The site on the RNA polymerase beta-subunit from Treponema primitia poses a mixed chemical problem. Its helices present methionine, isoleucine, leucine and phenylalanine side chains among acidic residues, so a binder has to cover a greasy surface while living alongside negative charge.

The target sequence, possibly a single domain of the protein, is MNDSVYKSHGYEGRDEYLENLADDYGVDSMIINAIAEMLGPDEDFDGLLSDLEDFEYFGLLDDFRKKGEAVNGN

The starting design, an 88-residue minibinder, is SPPPRVFYRRPDGEIVEGNYPGEGAAMVAFEIKDFRVEAEFEGGLRTVRLYRYDEEKDEYVLLAEETVKSGREAREYLASWLRKYARQ

Predicted complex (target, then binder):
């Protein structure tokens, strides 16, 4: 994997970029990695972000929230 | 609620659930709410599929499928399908 594009965005490599996205959305990285695999690395800074925005809009990421991050109003 | 699931098929045909430690999966799939999304890779092409779980049949029913040459096309179809099926 060529890391230069990730370094130009402030990441050490693709793994760090994808983990940062998972942290940003508060979700298990498994769904981020799955969508990234579906689209391929050429979409990491474009289509991947668009898909995640869509998934968030439709409430589709809720099931991938990390354990203990569910909001119950307490 | 049902746990979310992610699956990969390795090039040798083995199915792995969860994160895939290797590169170059032959298929990736994920199940979210009542949807399942698949991408299958063959010969430089990507076949993307959207399914919805049908409670009466107790199975996922194919809603849409397209074979595309790029991740951009895959993303565009998925976006279109979500607008069509996830808002209904």
């Amino acid at each position: 994997m060529n890391d230069s594009v990730y370094k130009s965005h402030g990441y050490e490599g693709r793994d760090e970029y994808l983990e940062n996205l998972a942290d940003d959305y508060g979700v298990d990285s498994m769904i981020i990695n799955a969508i990234a695999e579906m689209l391929g690395p050429d979409e990491d800074f474009d289509g991947l972000l668009s898909d995640l925005e869509d998934f968030e809009y439709f409430g589709l990421l809720d099931d991938f929230r990390k354990k203990g991050e569910a909001v119950n109003g307490n | 609620s049902p746990p979310p699931r992610v699956f990969y098929r390795r090039p040798d045909g083995e199915i792995v659930e969860g994160n895939y430690p290797g590169e170059g999966a032959a298929m990736v799939a994920f199940e979210i709410k009542d949807f399942r999304v698949e991408a299958e890779f063959e010969g430089g092409l990507r076949t993307v599929r959207l399914y919805r779980y049908d409670e009466e049949k107790d199975e996922y029913v194919l809603l849409a499928e397209e074979t595309v040459k790029s991740g951009r096309e895959a993303r565009e179809y998925l976006a279109s399908w979500l607008r069509k099926y996830a808002r209904q």

All structures and binding outcomes here are computational estimates, and none has been measured. At the start, the binder's strands lie across target Met30, Ile31, Ala34, Met38, Phe55 and Phe64, while its helix meets Leu39, Gly47, Phe55 and Phe58. Each round alters the parent, meaning the best design so far, and is compared with it. Substituted positions always belong to the binder.

As long as round 1's phenylalanine in place of Ile32 and tyrosine in place of Arg87 are included, the binder is predicted to track the parent closely. In the third strand, Phe32 keeps target Phe55 and Leu60 but gives up Ile31 and Phe64. Tyr87, in a loop, rests against target Phe58, which the arginine only grazes, while binder Leu82 and Ala86 lose that ring. Gains and losses may cancel, and the parent stays.

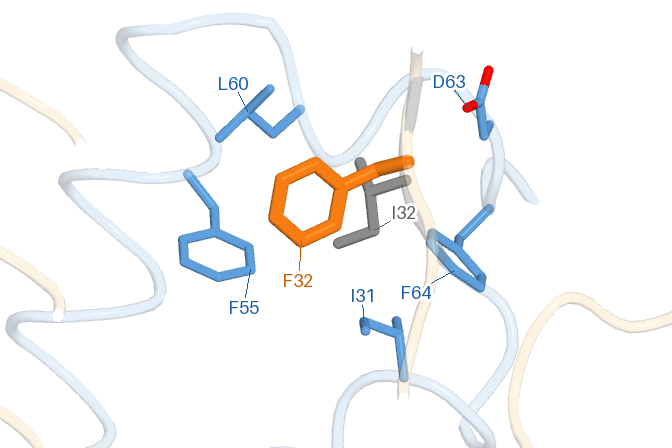
Phenylalanine in place of Ile32 near target Ile31, Phe55, Leu60 and Phe64, with the old side chain gray, the new one orange and target residues blue. The close-ups each come from a single predicted structure, whose polar contacts are dashed; the discussion ignores those that don't recur across predictions.

For round 2, glycine in place of Lys33 with valine in place of Ala39, the predicted outcome is a gain. The loop lysine's salt bridge and backbone hydrogen bond to target Asp63 disappear, and glycine only skims Asp63 and Leu60. Val39, in the fourth strand, contacts target Met38 as alanine does. A more flexible loop or fuller cover for the methionine could be responsible, but the two cannot be separated. Both substitutions enter the parent.

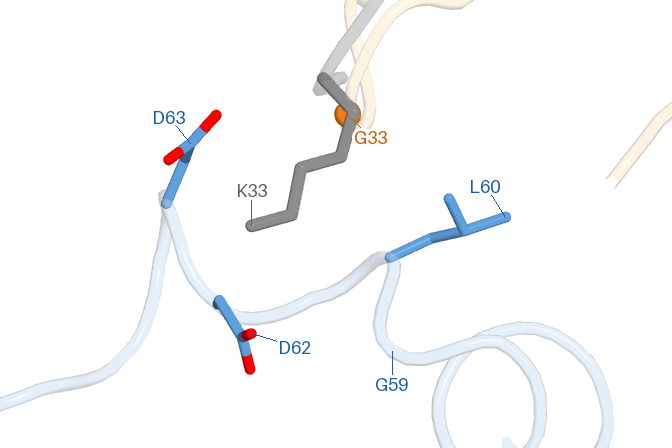
Glycine in place of Lys33, with target Leu60, Asp62 and Asp63.

In round 3, aspartate in place of Ala26 seems to do nothing to predicted binding. Neither residue makes lasting contact with the target from this third-strand position, which probably explains why the added charge is tolerated. The parent keeps alanine.

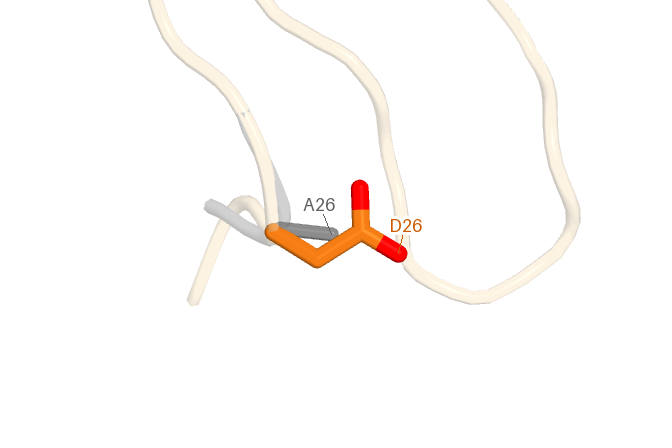
Aspartate in place of Ala26, with no target residue close enough to draw.

There is reason to expect that round 4's lysine in place of Gly71 makes binding much weaker. The glycine, in the binder's helix, lightly brushes target Leu39 and Glu43. Lysine forms a salt bridge with target Asp42, but binder Arg46 loses its hydrogen bond to the backbone of target Leu39. A long side chain may disturb the close approach here by more than an ion pair can repay. Glycine stays.

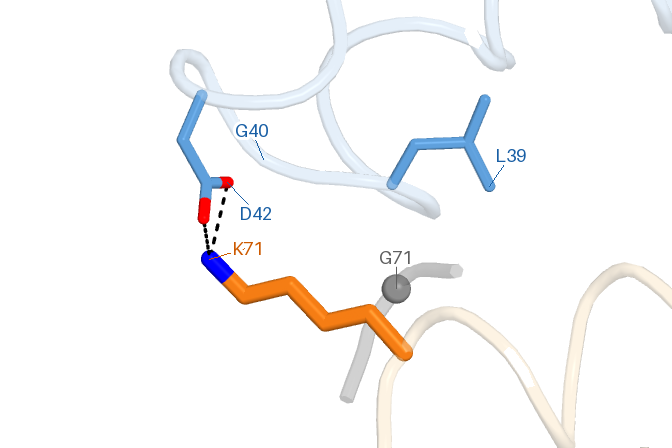
Lysine in place of Gly71, with target Leu39, Gly40 and Asp42.

Round 5 puts alanine in place of Ile32, and the predicted effect on binding is favorable. Isoleucine contacts target Phe55 and Leu60, whereas alanine keeps only Leu60. Meanwhile binder Gly33 gains a backbone hydrogen bond to target Asp63, Val37 reaches target Met38, and Arg72 meets target Glu43. The smaller side chain may let its neighbors settle, although round 1 suggests that bulk here can be tolerated. Ala32 is carried forward.

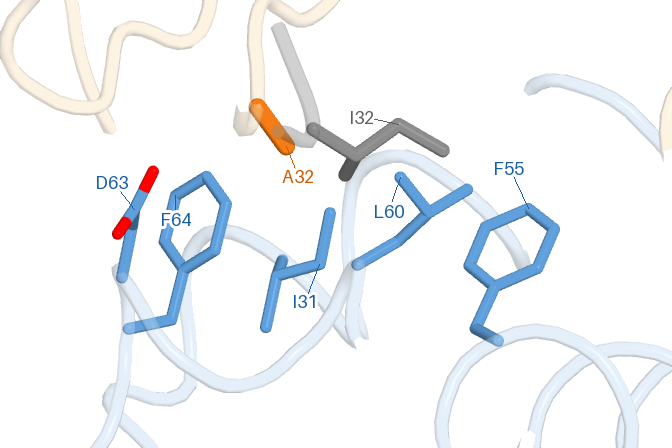
Alanine in place of Ile32, with target Ile31, Phe55, Leu60, Asp63 and Phe64.

With round 6's aspartate in place of Glu40, the binder is expected to perform much like the parent. This fourth-strand position has no steady target contact in either form, and shortening the acid changes no contact elsewhere. The parent is unchanged.

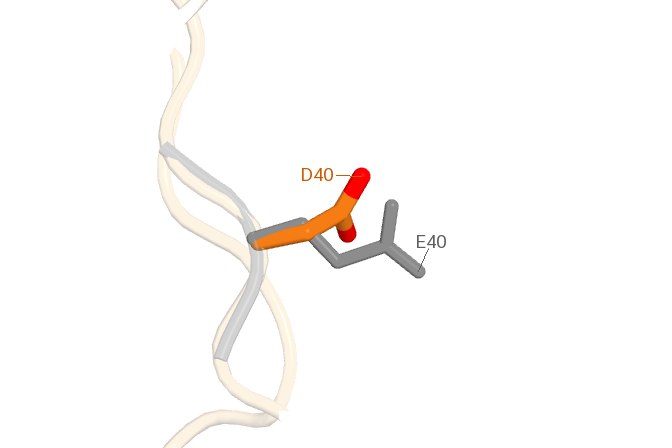
Aspartate in place of Glu40, with no target residue within drawing range.

The computed outcome for round 7, arginine in place of Phe35, is a gain over the parent. Phenylalanine, in the fourth strand, makes only glancing contact with target Leu60, while arginine lies against it. Arginine's carbon chain can cover a leucine while its charged tip stays in water, and positive charge may suit this acidic target, although no salt bridge from it appears. Arg35 joins the parent.

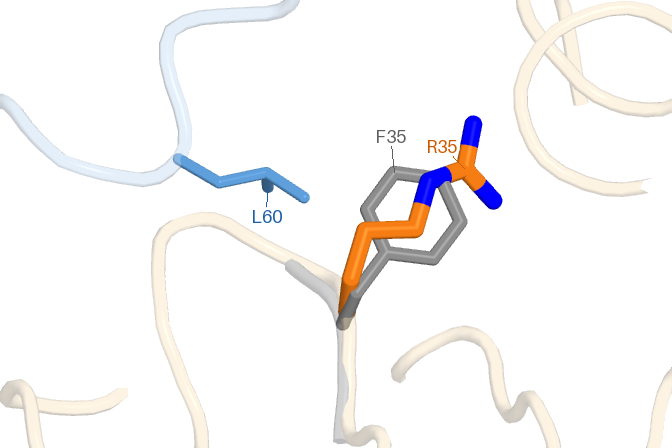
Arginine in place of Phe35, beside target Leu60.

In round 8, histidine in place of Arg75 seems to make little difference to predicted binding. From the helix, arginine lies along target Leu39, Gly47, Ser50 and Asp51. Histidine drops Ser50, keeps the rest and hydrogen-bonds to Asp51, which may be a fair exchange. The parent retains arginine.

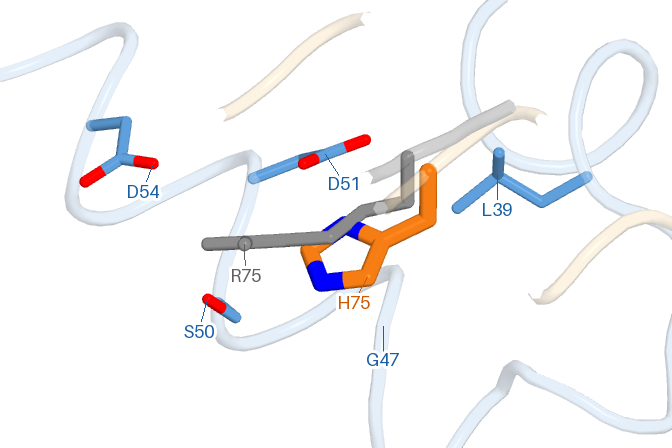
Histidine in place of Arg75, with target Leu39, Gly47, Ser50 and Asp51.

Round 9 combines serine in place of Arg35 with aspartate in place of Phe41, and there is reason to expect far weaker binding. Serine hardly reaches target Leu60, and Asp41, in the fourth strand, loses the ring's light contact with target Glu37 and Met38. Binder Ala32 also leaves Leu60, and Arg46 loses its hydrogen bond to the Met38 backbone. Lost cover and a new acid near Glu37 are both plausible causes, and neither substitution is kept.

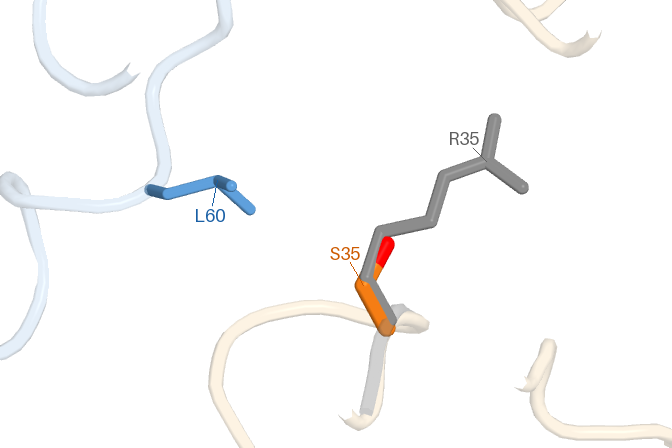
Serine in place of Arg35, beside target Leu60.

Round 10 puts tyrosine in place of Arg75, and the predicted effect is strongly unfavorable. Tyrosine touches the same target residues as arginine, Leu39, Gly47, Ser50 and Asp51, so the contacts do not explain the result. Lost charge alone is an unconvincing reason, since the usually neutral histidine is tolerated. The larger rigid ring may simply fit poorly. Arginine stays.

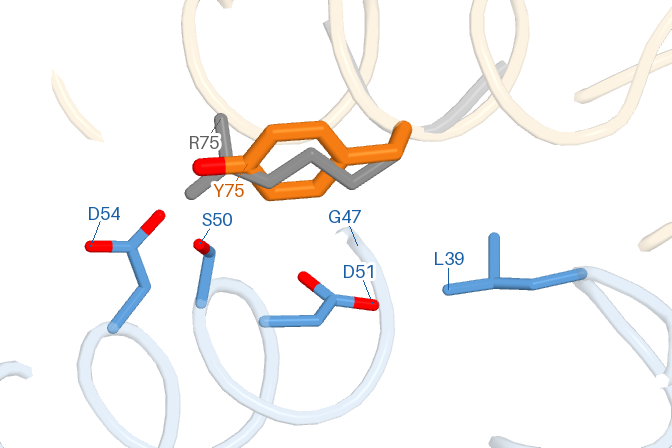
Tyrosine in place of Arg75, with target Leu39, Gly47, Ser50 and Asp51.

As long as round 11's tryptophan in place of Val39 is included, the binder is predicted to underperform the parent by a wide margin. Valine contacts only target Met38, while tryptophan adds Leu39 and a hydrogen bond to the Met38 backbone. Binder Arg46, however, loses its hydrogen bonds to the backbone of both residues, suggesting that the indole crowds out a more valuable interaction. Valine is retained.

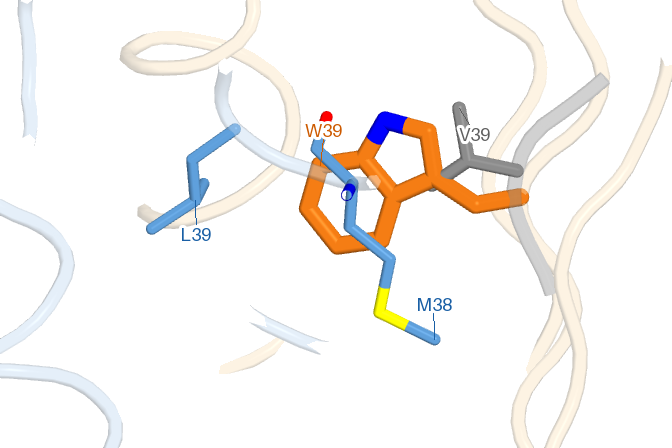
Tryptophan in place of Val39, with target Met38 and Leu39.

For round 12, phenylalanine in place of Leu78, the modelled outcome is a wash. This helix position switches from target Phe55 to Met38 and Leu39, apparently trading one hydrophobic contact for another of similar worth. The parent keeps leucine.

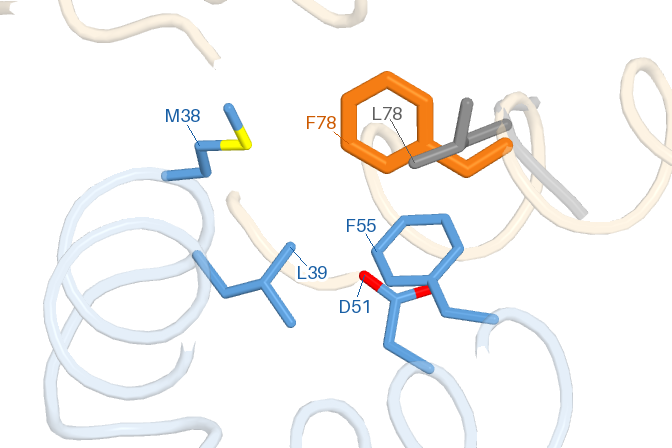
Phenylalanine in place of Leu78, with target Met38, Leu39 and Phe55.

In round 13, glutamate in place of Val39 seems to hurt predicted binding badly. Both residues contact target Met38, so the contacts alone say little. The likely cost is a carboxylate partly shielded from water beside a methionine, on a target that is already acidic. Together with round 11, this points to a compact nonpolar residue, and valine stays.

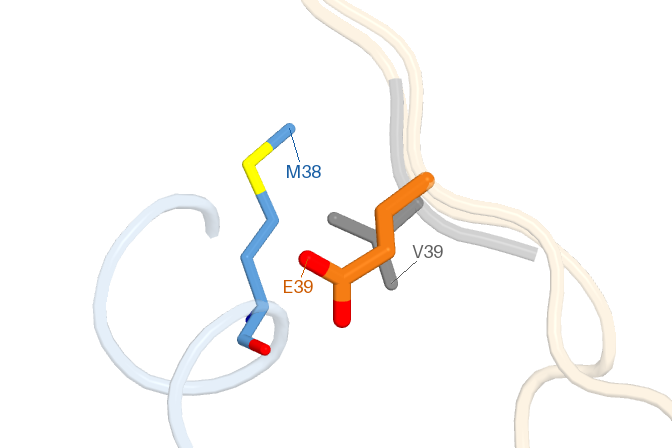
Glutamate in place of Val39, beside target Met38.

There is reason to expect that round 14's tryptophan in place of Phe30 makes binding weaker. This third-strand ring sits among target Ile31, Met38 and Phe55. Tryptophan keeps them and extends to Leu60, but binder Ala32 loses Leu60, so the extra bulk may displace a neighbor from an already filled space. Phenylalanine remains.

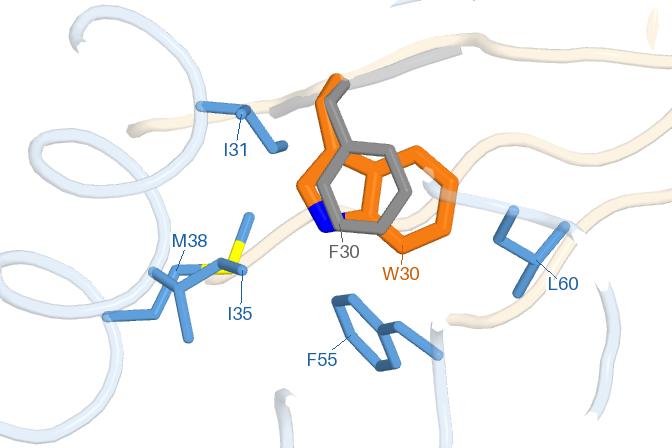
Tryptophan in place of Phe30, with target Ile31, Met38, Phe55 and Leu60.

Round 15 puts methionine in place of Arg83, and the computed effect is unfavorable. Both side chains reach from the helix to target Phe58, so the contacts leave the loss unexplained. Arginine may offer a cation for the aromatic ring or a general attraction to the acidic surface. It stays in the parent.

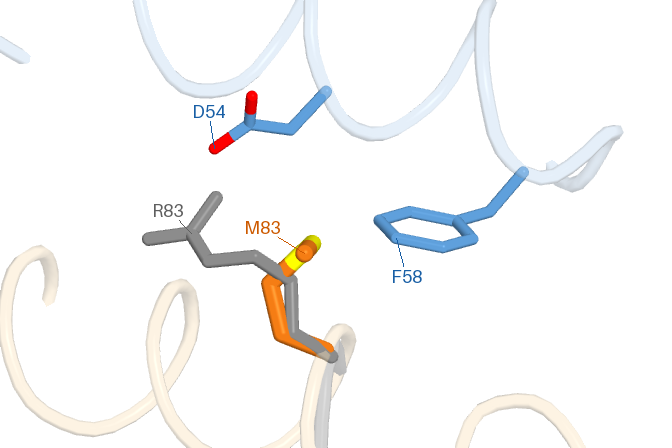
Methionine in place of Arg83, with target Asp54 and Phe58.

With round 16's aspartate in place of Asn19 and leucine in place of Arg35, the binder is expected to fall short of the parent. The loop asparagine contacts target Met30 and hydrogen-bonds to Asn33, while aspartate loses both and sits near the like charge of target Asp28. Leu35 makes only slight contact with target Leu60, where arginine rests firmly. Either change could account for the loss, and neither is adopted.

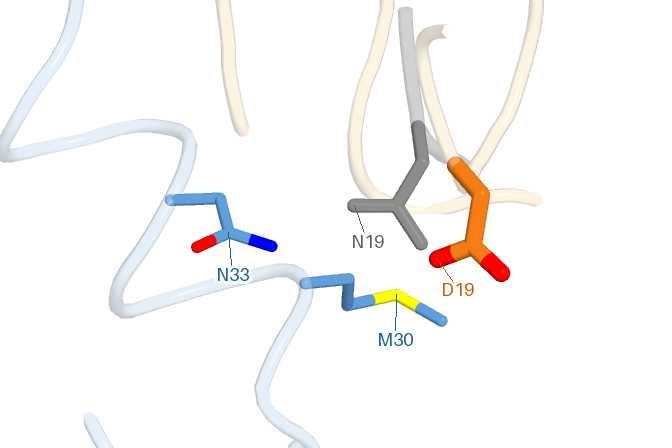
Aspartate in place of Asn19, with target Met30 and Asn33.

The predicted outcome for round 17, tyrosine in place of Arg5 with phenylalanine in place of Leu78, is a wash. In the first strand, tyrosine merely brushes target Phe64, as arginine does. Phe78 again exchanges target Phe55 for Met38 and Leu39. Since Phe78 alone is neutral in round 12, the tyrosine appears to add little, and the parent stands.

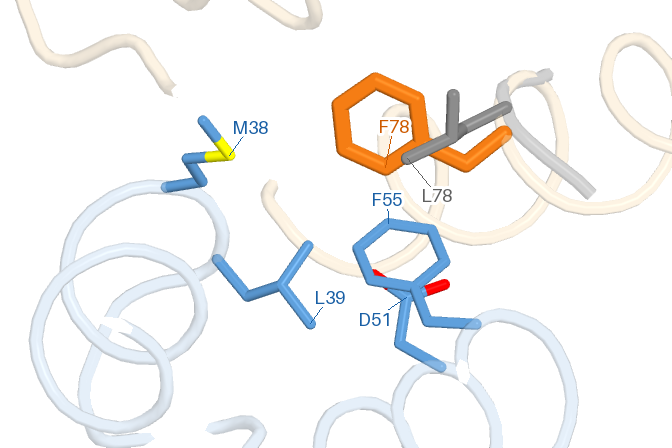
Phenylalanine in place of Leu78, shown with target Met38, Leu39, Asp51 and Phe55.

In round 18, isoleucine in place of Val28 with tryptophan in place of Glu38 seems to hurt predicted binding severely. In the parent, third-strand Val28 sits against target Ala34, Glu37 and Met38, while fourth-strand Glu38 only grazes Met38. The variant cannot be placed reliably on the target, so its contacts are unknown. Crowding is possible, but neither substitution can be singled out, and both are dropped.

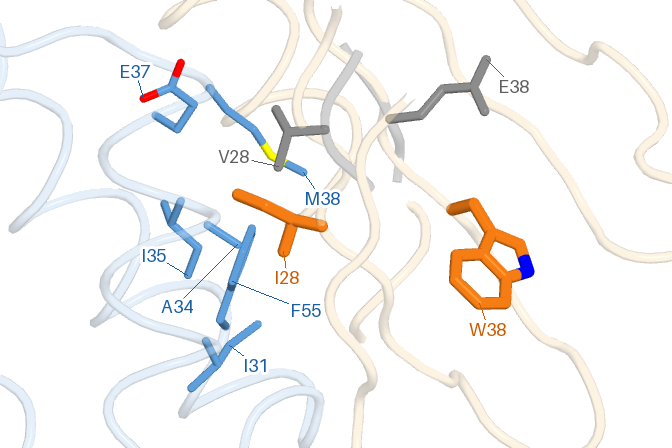
Isoleucine in place of Val28 and tryptophan in place of Glu38, overlaid on the parent's pose near target Ala34, Glu37 and Met38.

The best design overall is the parent from round 7, carrying Ala32, Gly33, Arg35 and Val39. It is predicted to bind far better than the starting design, with a confidently modelled interface.

Its sequence is SPPPRVFYRRPDGEIVEGNYPGEGAAMVAFEAGDRRVEVEFEGGLRTVRLYRYDEEKDEYVLLAEETVKSGREAREYLASWLRKYARQ

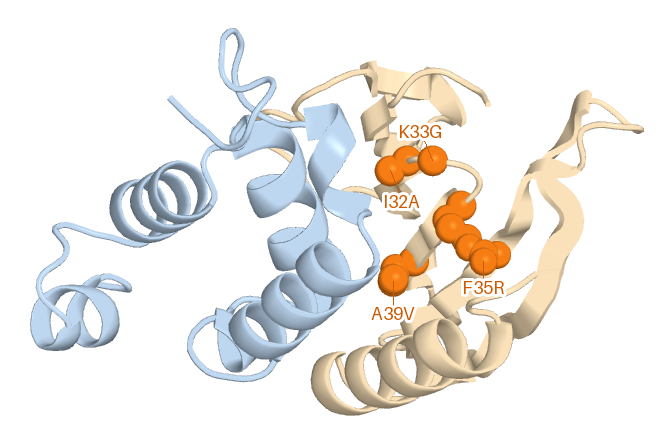
The final complex, with the target pale blue, the binder pale orange and side chains that differ from the start as orange spheres.

The predictions favor nonpolar side chains of measured size over the target's hydrophobic center. Binder Val28, Phe30, Val37 and Val39 gather around target Met38, Val6 covers Met30, Ile31 and Phe64, and Leu78 and Leu82 meet Phe55. Position 78 accepts leucine or phenylalanine, while position 30 prefers phenylalanine to tryptophan and position 39 valine to tryptophan or glutamate. Near target Leu60 and Asp63, the favored arrangement is a small Ala32 and a long Arg35, with Gly33 supplying a backbone hydrogen bond.

At the edges, the models favor keeping Arg46 bonded to the backbone of target Met38 and Leu39, Asn19 bonded to Asn33, Arg72 paired with Glu43 and Asp46, and Arg83 against Phe58. Position 75 takes arginine or histidine near target Asp51, and position 71 does better as glycine than as lysine. The things to avoid are tyrosine at 75, new acids facing the target, and bulk that gains a contact by disrupting a neighbor's, especially the hydrogen bonds of Arg46.